The target was the dual-action ribosomal maturation protein DarP, from Pseudomonadota: MILTAMNNKTPKAIKGYWSHGRFVKPEEIAAEEVGPPSKTQLKAEADEKQALGEALLTLRADLMARLDLPEKLIDAIAQARKITNFEGKRRQMQFIGKLMRPLDPEPIRAAIDEQKNGSAQLTLALHLAEQWRDKLIASDDALGDWLAEHPDTDSQQLRALVRQARKDAKPEKPGEAPRHGKSYREIFQLVRQTLAPEAP

The starting binder was a 119-residue nanobody: QVQLQESGGGLVQAGGSLRLSCAASGSTFSNLNFGWYRQAPGKEREFVAAIFFDGDTLYRDSVKGRFTISRDNAKNTVYLQMNSLKPEDTAVYYCAAGDRLVRYGKAYWGQGTQVTVSS

Predicted structure:
């Protein structure tokens, strides 16, 4: 996990990442040994290139710009995004697939994977921030642990926010759900900023 | 920059008391927040108590009423008075400090002092 890898403020090689509540190790992405392709492999490669063309429709503009795609392909993708007719879009996607056949798919695959990994890390970071917010409000144990791990935290601000959030959370009637005010949201923002990756 | 020296650990029977000390040097003591943390074998380090520059304190729920953290700004020393000790309090105890004015600073840690509570 990014937080674990940066625990000592020294960059180390990432040994894996959290996704959907499980830790994914690099070994779980084993590459097949390369040999002469069979007919089944050739069909799978063609199907993958068509799928990559479809993924380009939703690729972020900054990642797309780094690929140096031929202008005809860029224009074809732009047109595909505008088409709302199912038959017209299907034909345009076939044309995109044709334009992609002579291209090396590895840079395209890498860009699509970079987008997916970035989204997964953002989702994890949001869940971790929600969990920490709730733990900090629930107990001083968590507050003490947070301050050891994040010594650049403004402890006076955080302590004041936590006290106010605990006060705000008290229901007006017994048995009602806790209430969430401004301090509840401010704790989340503080935690999210502290846990955010420092890269661009 | 900040150097921390713990003392006062040892072996004590359940129900007994110990007083840990943490002497600080290398920065303006009145700007420092302090904490005591502990680590038992095979467990992660956990928060015990903190005292902030403004005198406010925090305690782990399991030590409230038994442990008292205090600071003496004239002696540049933080104390942890531990009463009614239990075997589950056995751990290496670490003093930690952070400067409230340094935005990119990190926590400073002592080397630890062993506390062993026998049944």

The site on DarP comprised two helical stretches, D140 to A148 and S155 to R163, and the loop between them. The nanobody's framework lay against the first stretch, CDR1 met the second, CDR2 spanned both, and CDR3 reached the loop. Numbering is sequential along each chain, so every residue from 140 upward belongs to the target. The structures were computed rather than measured, and every effect on binding should be read as a prediction drawn from them. Each design was compared with the incumbent, the best design up to that point.

## Design 1: L58->V

In CDR2, L58 rested against the target's D140 and L143. With L58->V in place, the binder was predicted to fall far short of the incumbent, and no reliable binding geometry emerged. Valine is also hydrophobic, but may have been too short to reach the helix.

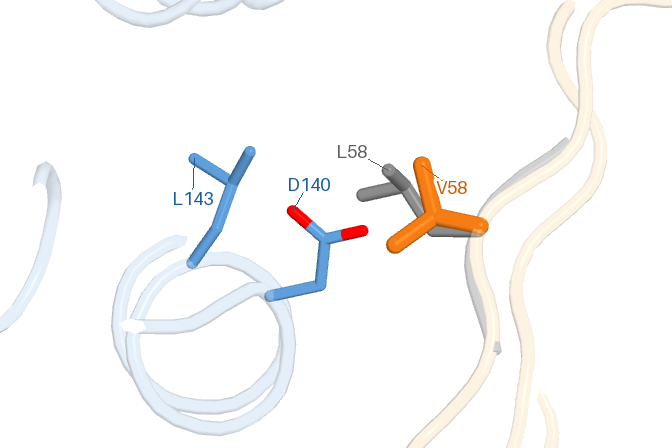
L58->V beside target D140 and L143, with the variant laid onto the earlier pose (old side chain gray, new orange, target residues blue). In every panel, a dashed line is a polar contact in that particular model; some don't hold up in repeat predictions, and the text doesn't count them.

## Design 2: D56->W

D56, also in CDR2, formed salt bridges with the target's R159 and R163. D56->W yielded a binder expected to grip far less firmly than the incumbent. It could not be placed with confidence, plausibly because a bulky, neutral indole cannot pair with arginines as a carboxylate does.

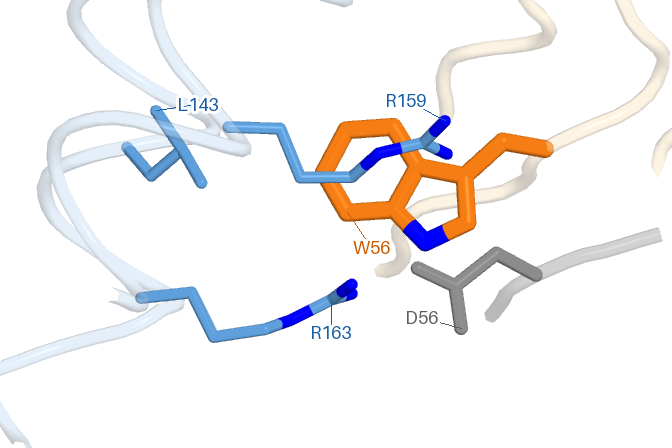
D56->W with target L143, R159 and R163.

## Design 3: Y104->S

Y104 in CDR3 had no lasting contact with the target. Due to Y104->S, the predicted interaction was reinforced, and this design became the incumbent. Serine made no consistent contact either, so the contacts did not explain the gain.

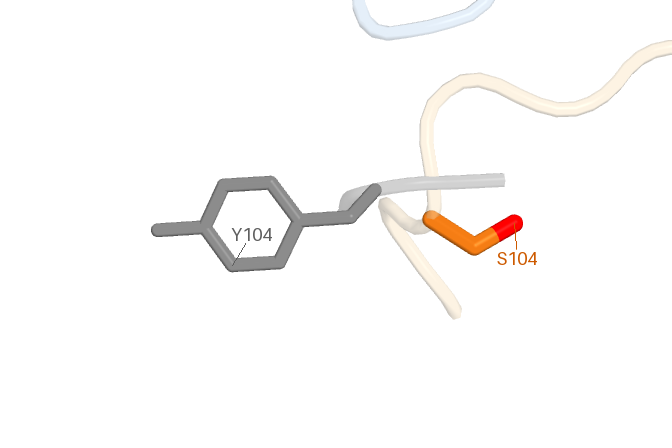
Y104->S, with no target residue near enough to be drawn.

## Design 4: K106->D

K106 in CDR3 only grazed the target's P151. With K106->D in place, the modelled binder appeared to underperform the incumbent by a wide margin. Its placement was uncertain, though repulsion from the target loop's D152 and D154 was one possible cause.

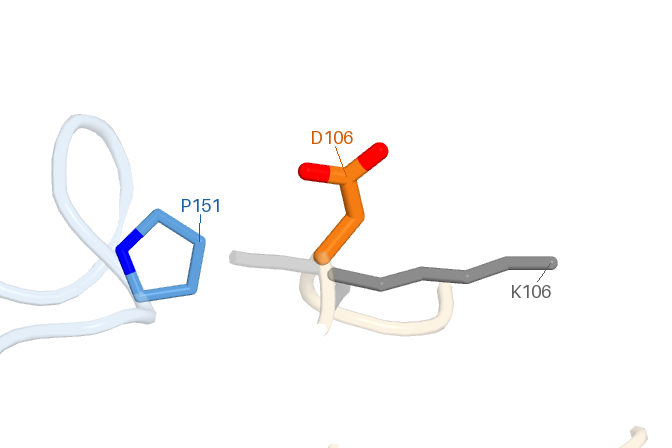
K106->D with target P151.

## Design 5: F34->L and K106->F

F34 in CDR1 made no regular target contact, and K106 still just brushed P151. Together, F34->L and K106->F yielded a binder predicted to grip more firmly than the incumbent, and both mutations were carried forward.

L34 remained out of contact, whereas F106 lay against the target's L147 and formed a main-chain hydrogen bond with it. Nearby, the binder's R103 gained a salt bridge to D152, and S104 gained hydrogen bonds to S155 and the backbone of T153, although F52 lost its contact with S155. The new ring may have seated CDR3 along the target loop, but neither mutation was tried alone, so the credit belonged to the pair.

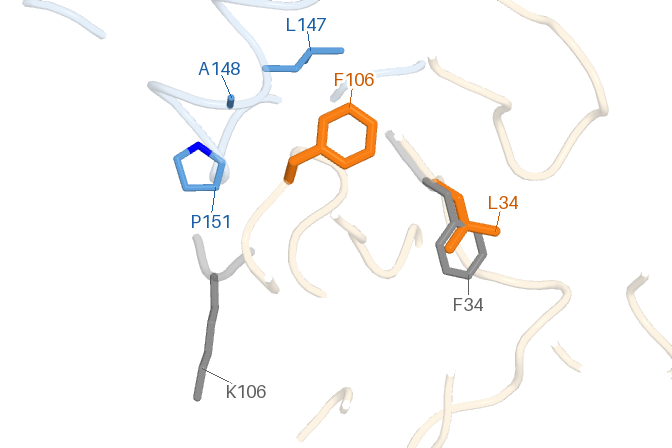
K106->F and F34->L with target L147, A148 and P151, the old binder laid onto the new pose.

## Design 6: L58->D

The binder's L58 still leaned on D140 and L143. Due to L58->D, the computed interaction was severely undermined. Aspartate lost L143 and sat close to the like charge of D140. It formed a salt bridge with R159, but the binder's D54 lost its own. Taken with the valine result, this suggested a need for both hydrophobicity and reach.

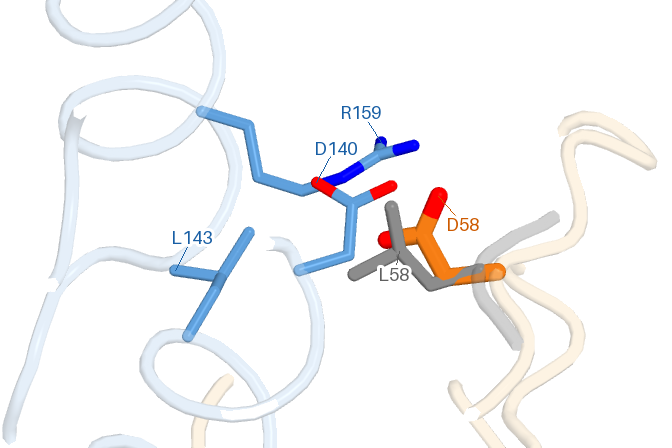
L58->D with target D140, L143 and R159.

## Design 7: D56->W

In the current incumbent, D56 still bridged the target's R159 and R163. With D56->W in place on this background, the binder was predicted to underperform. Tryptophan lay against R159, but that packing apparently did not repay the loss of the salt bridges.

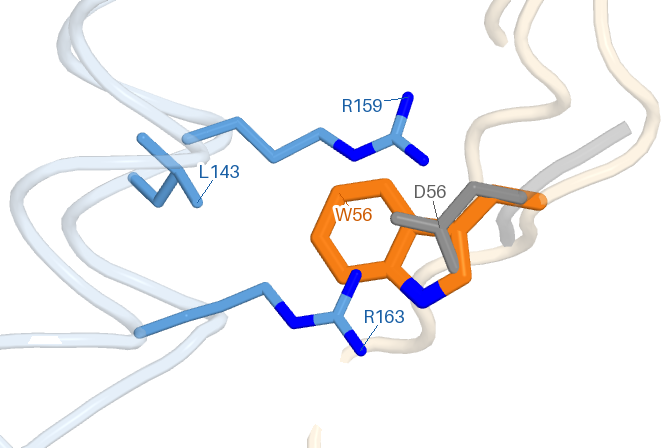
D56->W beside target L143, R159 and R163.

## Design 8: D54->Y and G105->I

D54 in CDR2 formed a salt bridge with R159, while G105 in CDR3 made main-chain hydrogen bonds with P151 and T153. D54->Y and G105->I yielded a binder expected to hold the target far more loosely than the incumbent did. No dependable model of the complex resulted. The lost charge, crowding by a branched side chain in place of glycine, or both could have been responsible.

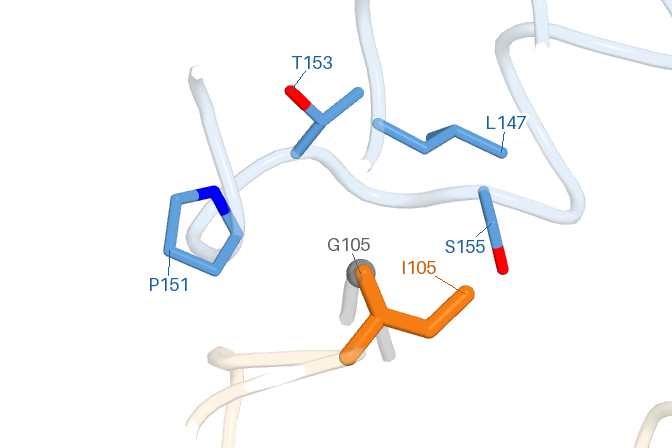
G105->I with target L147, P151, T153 and S155.

## Design 9: R103->I

R103 in CDR3 lay against P151 and paired with D152. After R103->I, the predicted interaction was essentially undisturbed, and the incumbent was retained. Isoleucine kept the contact with P151, while the salt bridge and the hydrogen bond from G105 to T153 disappeared. The salt bridge therefore seemed to contribute little.

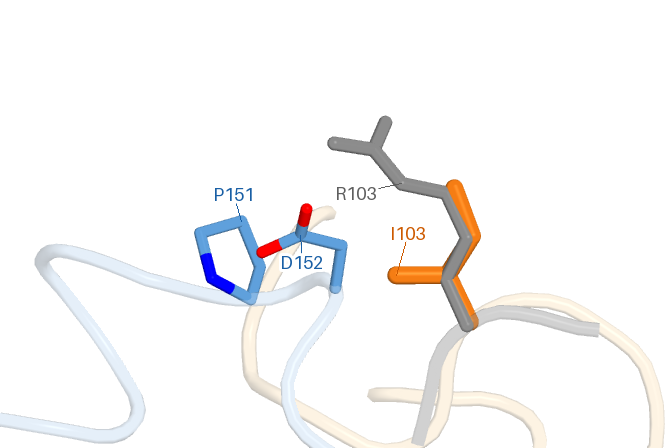
R103->I with target P151 and D152.

## Design 10: F52->E and D56->Q

In CDR2, F52 rested on L147 and R159, and D56 paired with R159 and R163. With F52->E and D56->Q in place, the modelled binder appeared weaker than the incumbent.

E52 formed a salt bridge with R159 and a hydrogen bond to S155 but lost L147, and Q56 only skimmed the arginines. The backbone of the binder's T57 gained a hydrogen bond to R159, while D54 lost its salt bridge and the backbone of S104 its bond to S155. The new polar contacts probably did not make up for those displaced, although the cost could not be assigned to either mutation.

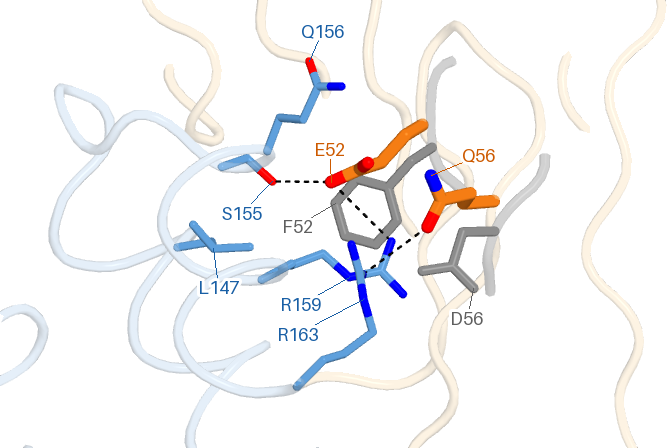
F52->E and D56->Q with target L147, S155, Q156, R159 and R163.

## Design 11: D54->F and Y59->R

The binder's D54 paired with R159, and Y59, also in CDR2, made only glancing contact with D140 and D141. D54->F and Y59->R yielded a binder predicted to grip far less firmly than the incumbent. Its position on the target was unresolved. As in design 8, an aromatic ring had replaced the carboxylate at 54, which hinted that this charge mattered, but a second mutation clouded both cases.

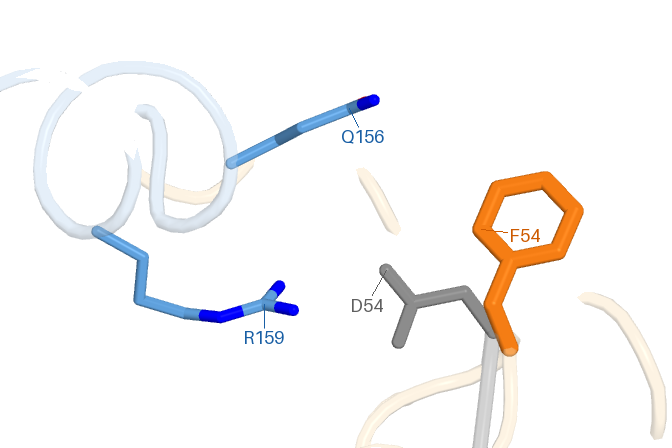
D54->F with target Q156 and R159, the variant laid onto the earlier pose.

## Design 12: N33->Y

N33 in CDR1 made a hydrogen bond to the target's S155. Due to N33->Y, the computed interaction was greatly weakened. Tyrosine still bonded to S155 and also pressed against it, and new packing appeared between F47 and D145 and between R103 and D154. However, S104 lost its hydrogen bonds to the backbone of T153 and S155, and R103 its salt bridge. The larger side chain may have nudged CDR3 out of position.

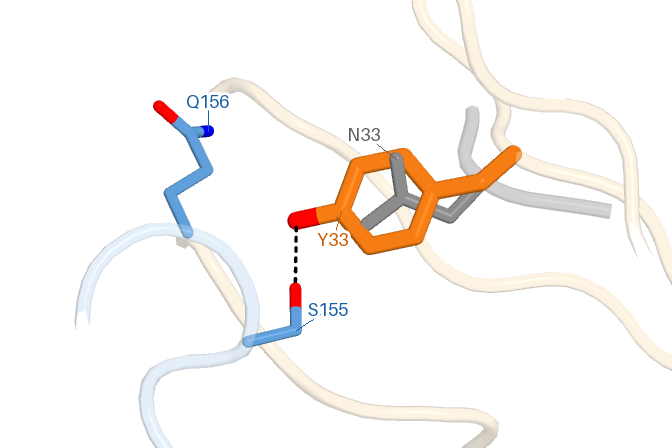
N33->Y with target S155 and Q156.

## Design 13: Y59->K

The binder's Y59 lay at the fringe of the interface, scarcely reaching D140 and D141. With Y59->K in place, the binder was predicted to roughly match the incumbent, which was kept. Lysine's contact was just as marginal, so its positive charge was presumably too distant to help.

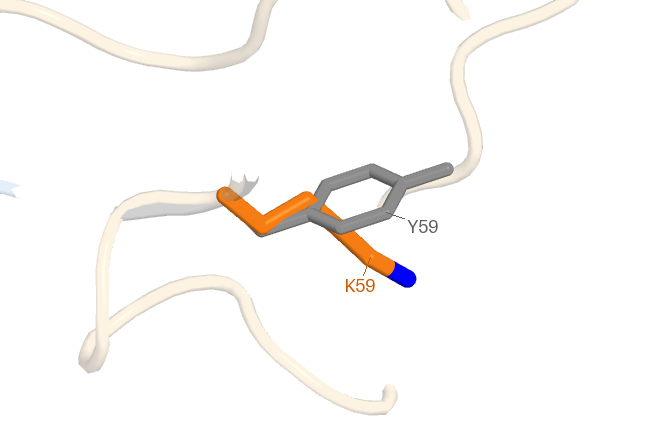
Y59->K, with no target residue near enough to be drawn.

## Design 14: S104->K and G105->L

In CDR3, S104 made hydrogen bonds with T153 and S155, and G105 with the backbone of P151 and T153. S104->K and G105->L yielded a binder with a far weaker predicted grip than the incumbent's.

K104 merely brushed P151 and D152. L105 lay against L147 and S155 and kept the bond to P151, but not that to T153. The binder's K64 gained a salt bridge to D140, while the contacts of N33 with S155, Y37 with G144 (its packing) and R103 with D152 were lost. Added bulk at either position, or both, probably disrupted a close-fitting network of hydrogen bonds.

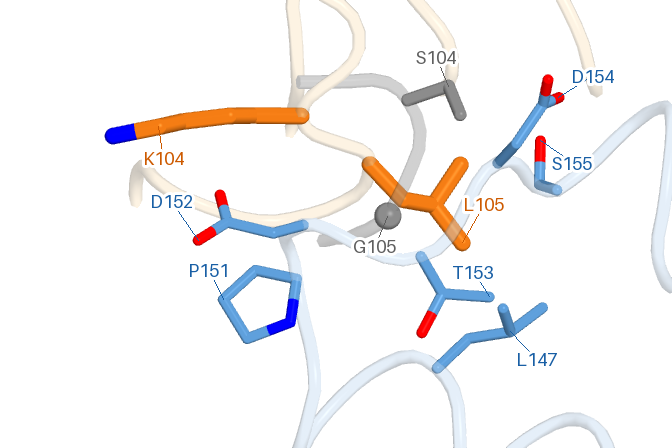
S104->K and G105->L with target L147 and P151 through S155.

## Design 15: G105->Y

The binder's G105, bonded to the backbone of P151 and T153, was next changed alone. Due to G105->Y, the predicted interaction was badly undermined. Tyrosine kept the bond to P151 and leaned on S155, but lost T153. N33 lost its bond to S155, S104 its bond to that residue's backbone, and R103 its salt bridge. In keeping with designs 8 and 14, there seemed to be no room for a large side chain here.

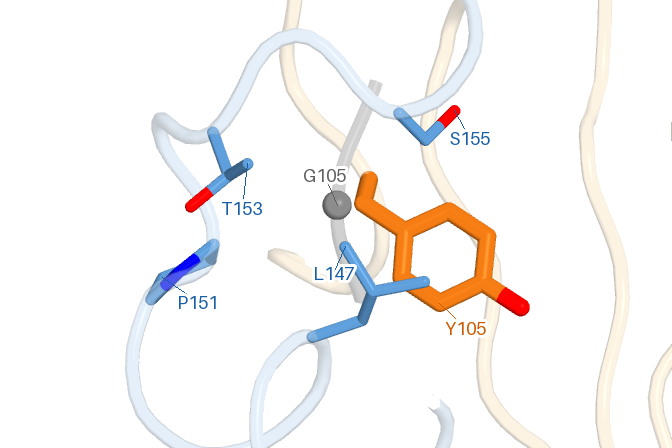
G105->Y with target L147, P151, T153 and S155.

## The final design and what the site favored

The best of the series was design 5, which carried F34->L, Y104->S and K106->F and was predicted to bind far better than the start: QVQLQESGGGLVQAGGSLRLSCAASGSTFSNLNLGWYRQAPGKEREFVAAIFFDGDTLYRDSVKGRFTISRDNAKNTVYLQMNSLKPEDTAVYYCAAGDRLVRSGFAYWGQGTQVTVSS

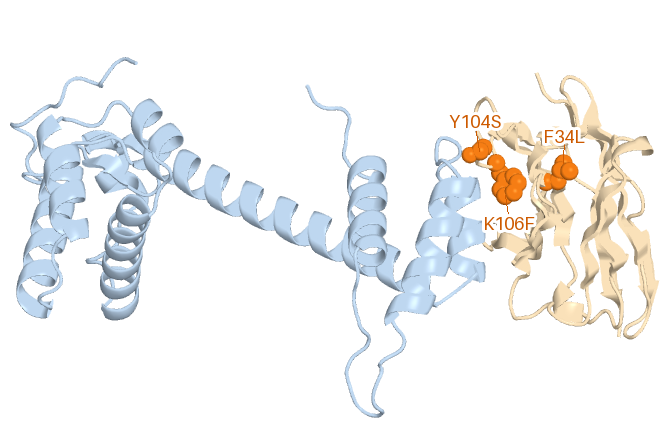
The final complex, with the target pale blue, the binder pale orange and the side chains that differ from the start as orange spheres.

In this confidently modelled interface, the binder's framework residues Y37, F47, R60, D61 and W109 met the helix from D141 to A148, though none was varied. In CDR2, the predictions favored a carboxylate at 56 facing the target's R159 and R163, and leucine at 58 against L143. With less certainty, they also favored an acid at 54 and an aromatic ring at 52.

Along the target loop and S155, they favored compact residues that allowed close hydrogen bonding: asparagine at binder position 33, serine at 104 and glycine at 105. Phenylalanine at 106, introduced together with L34, added packing against L147. Positions 59 and 103 each tolerated the one substitution tested there alone. The predictions argued against bulk at 33 or 105, an acid at 58 or 106, a shorter side chain at 58, and giving up the charges that faced the target's arginines.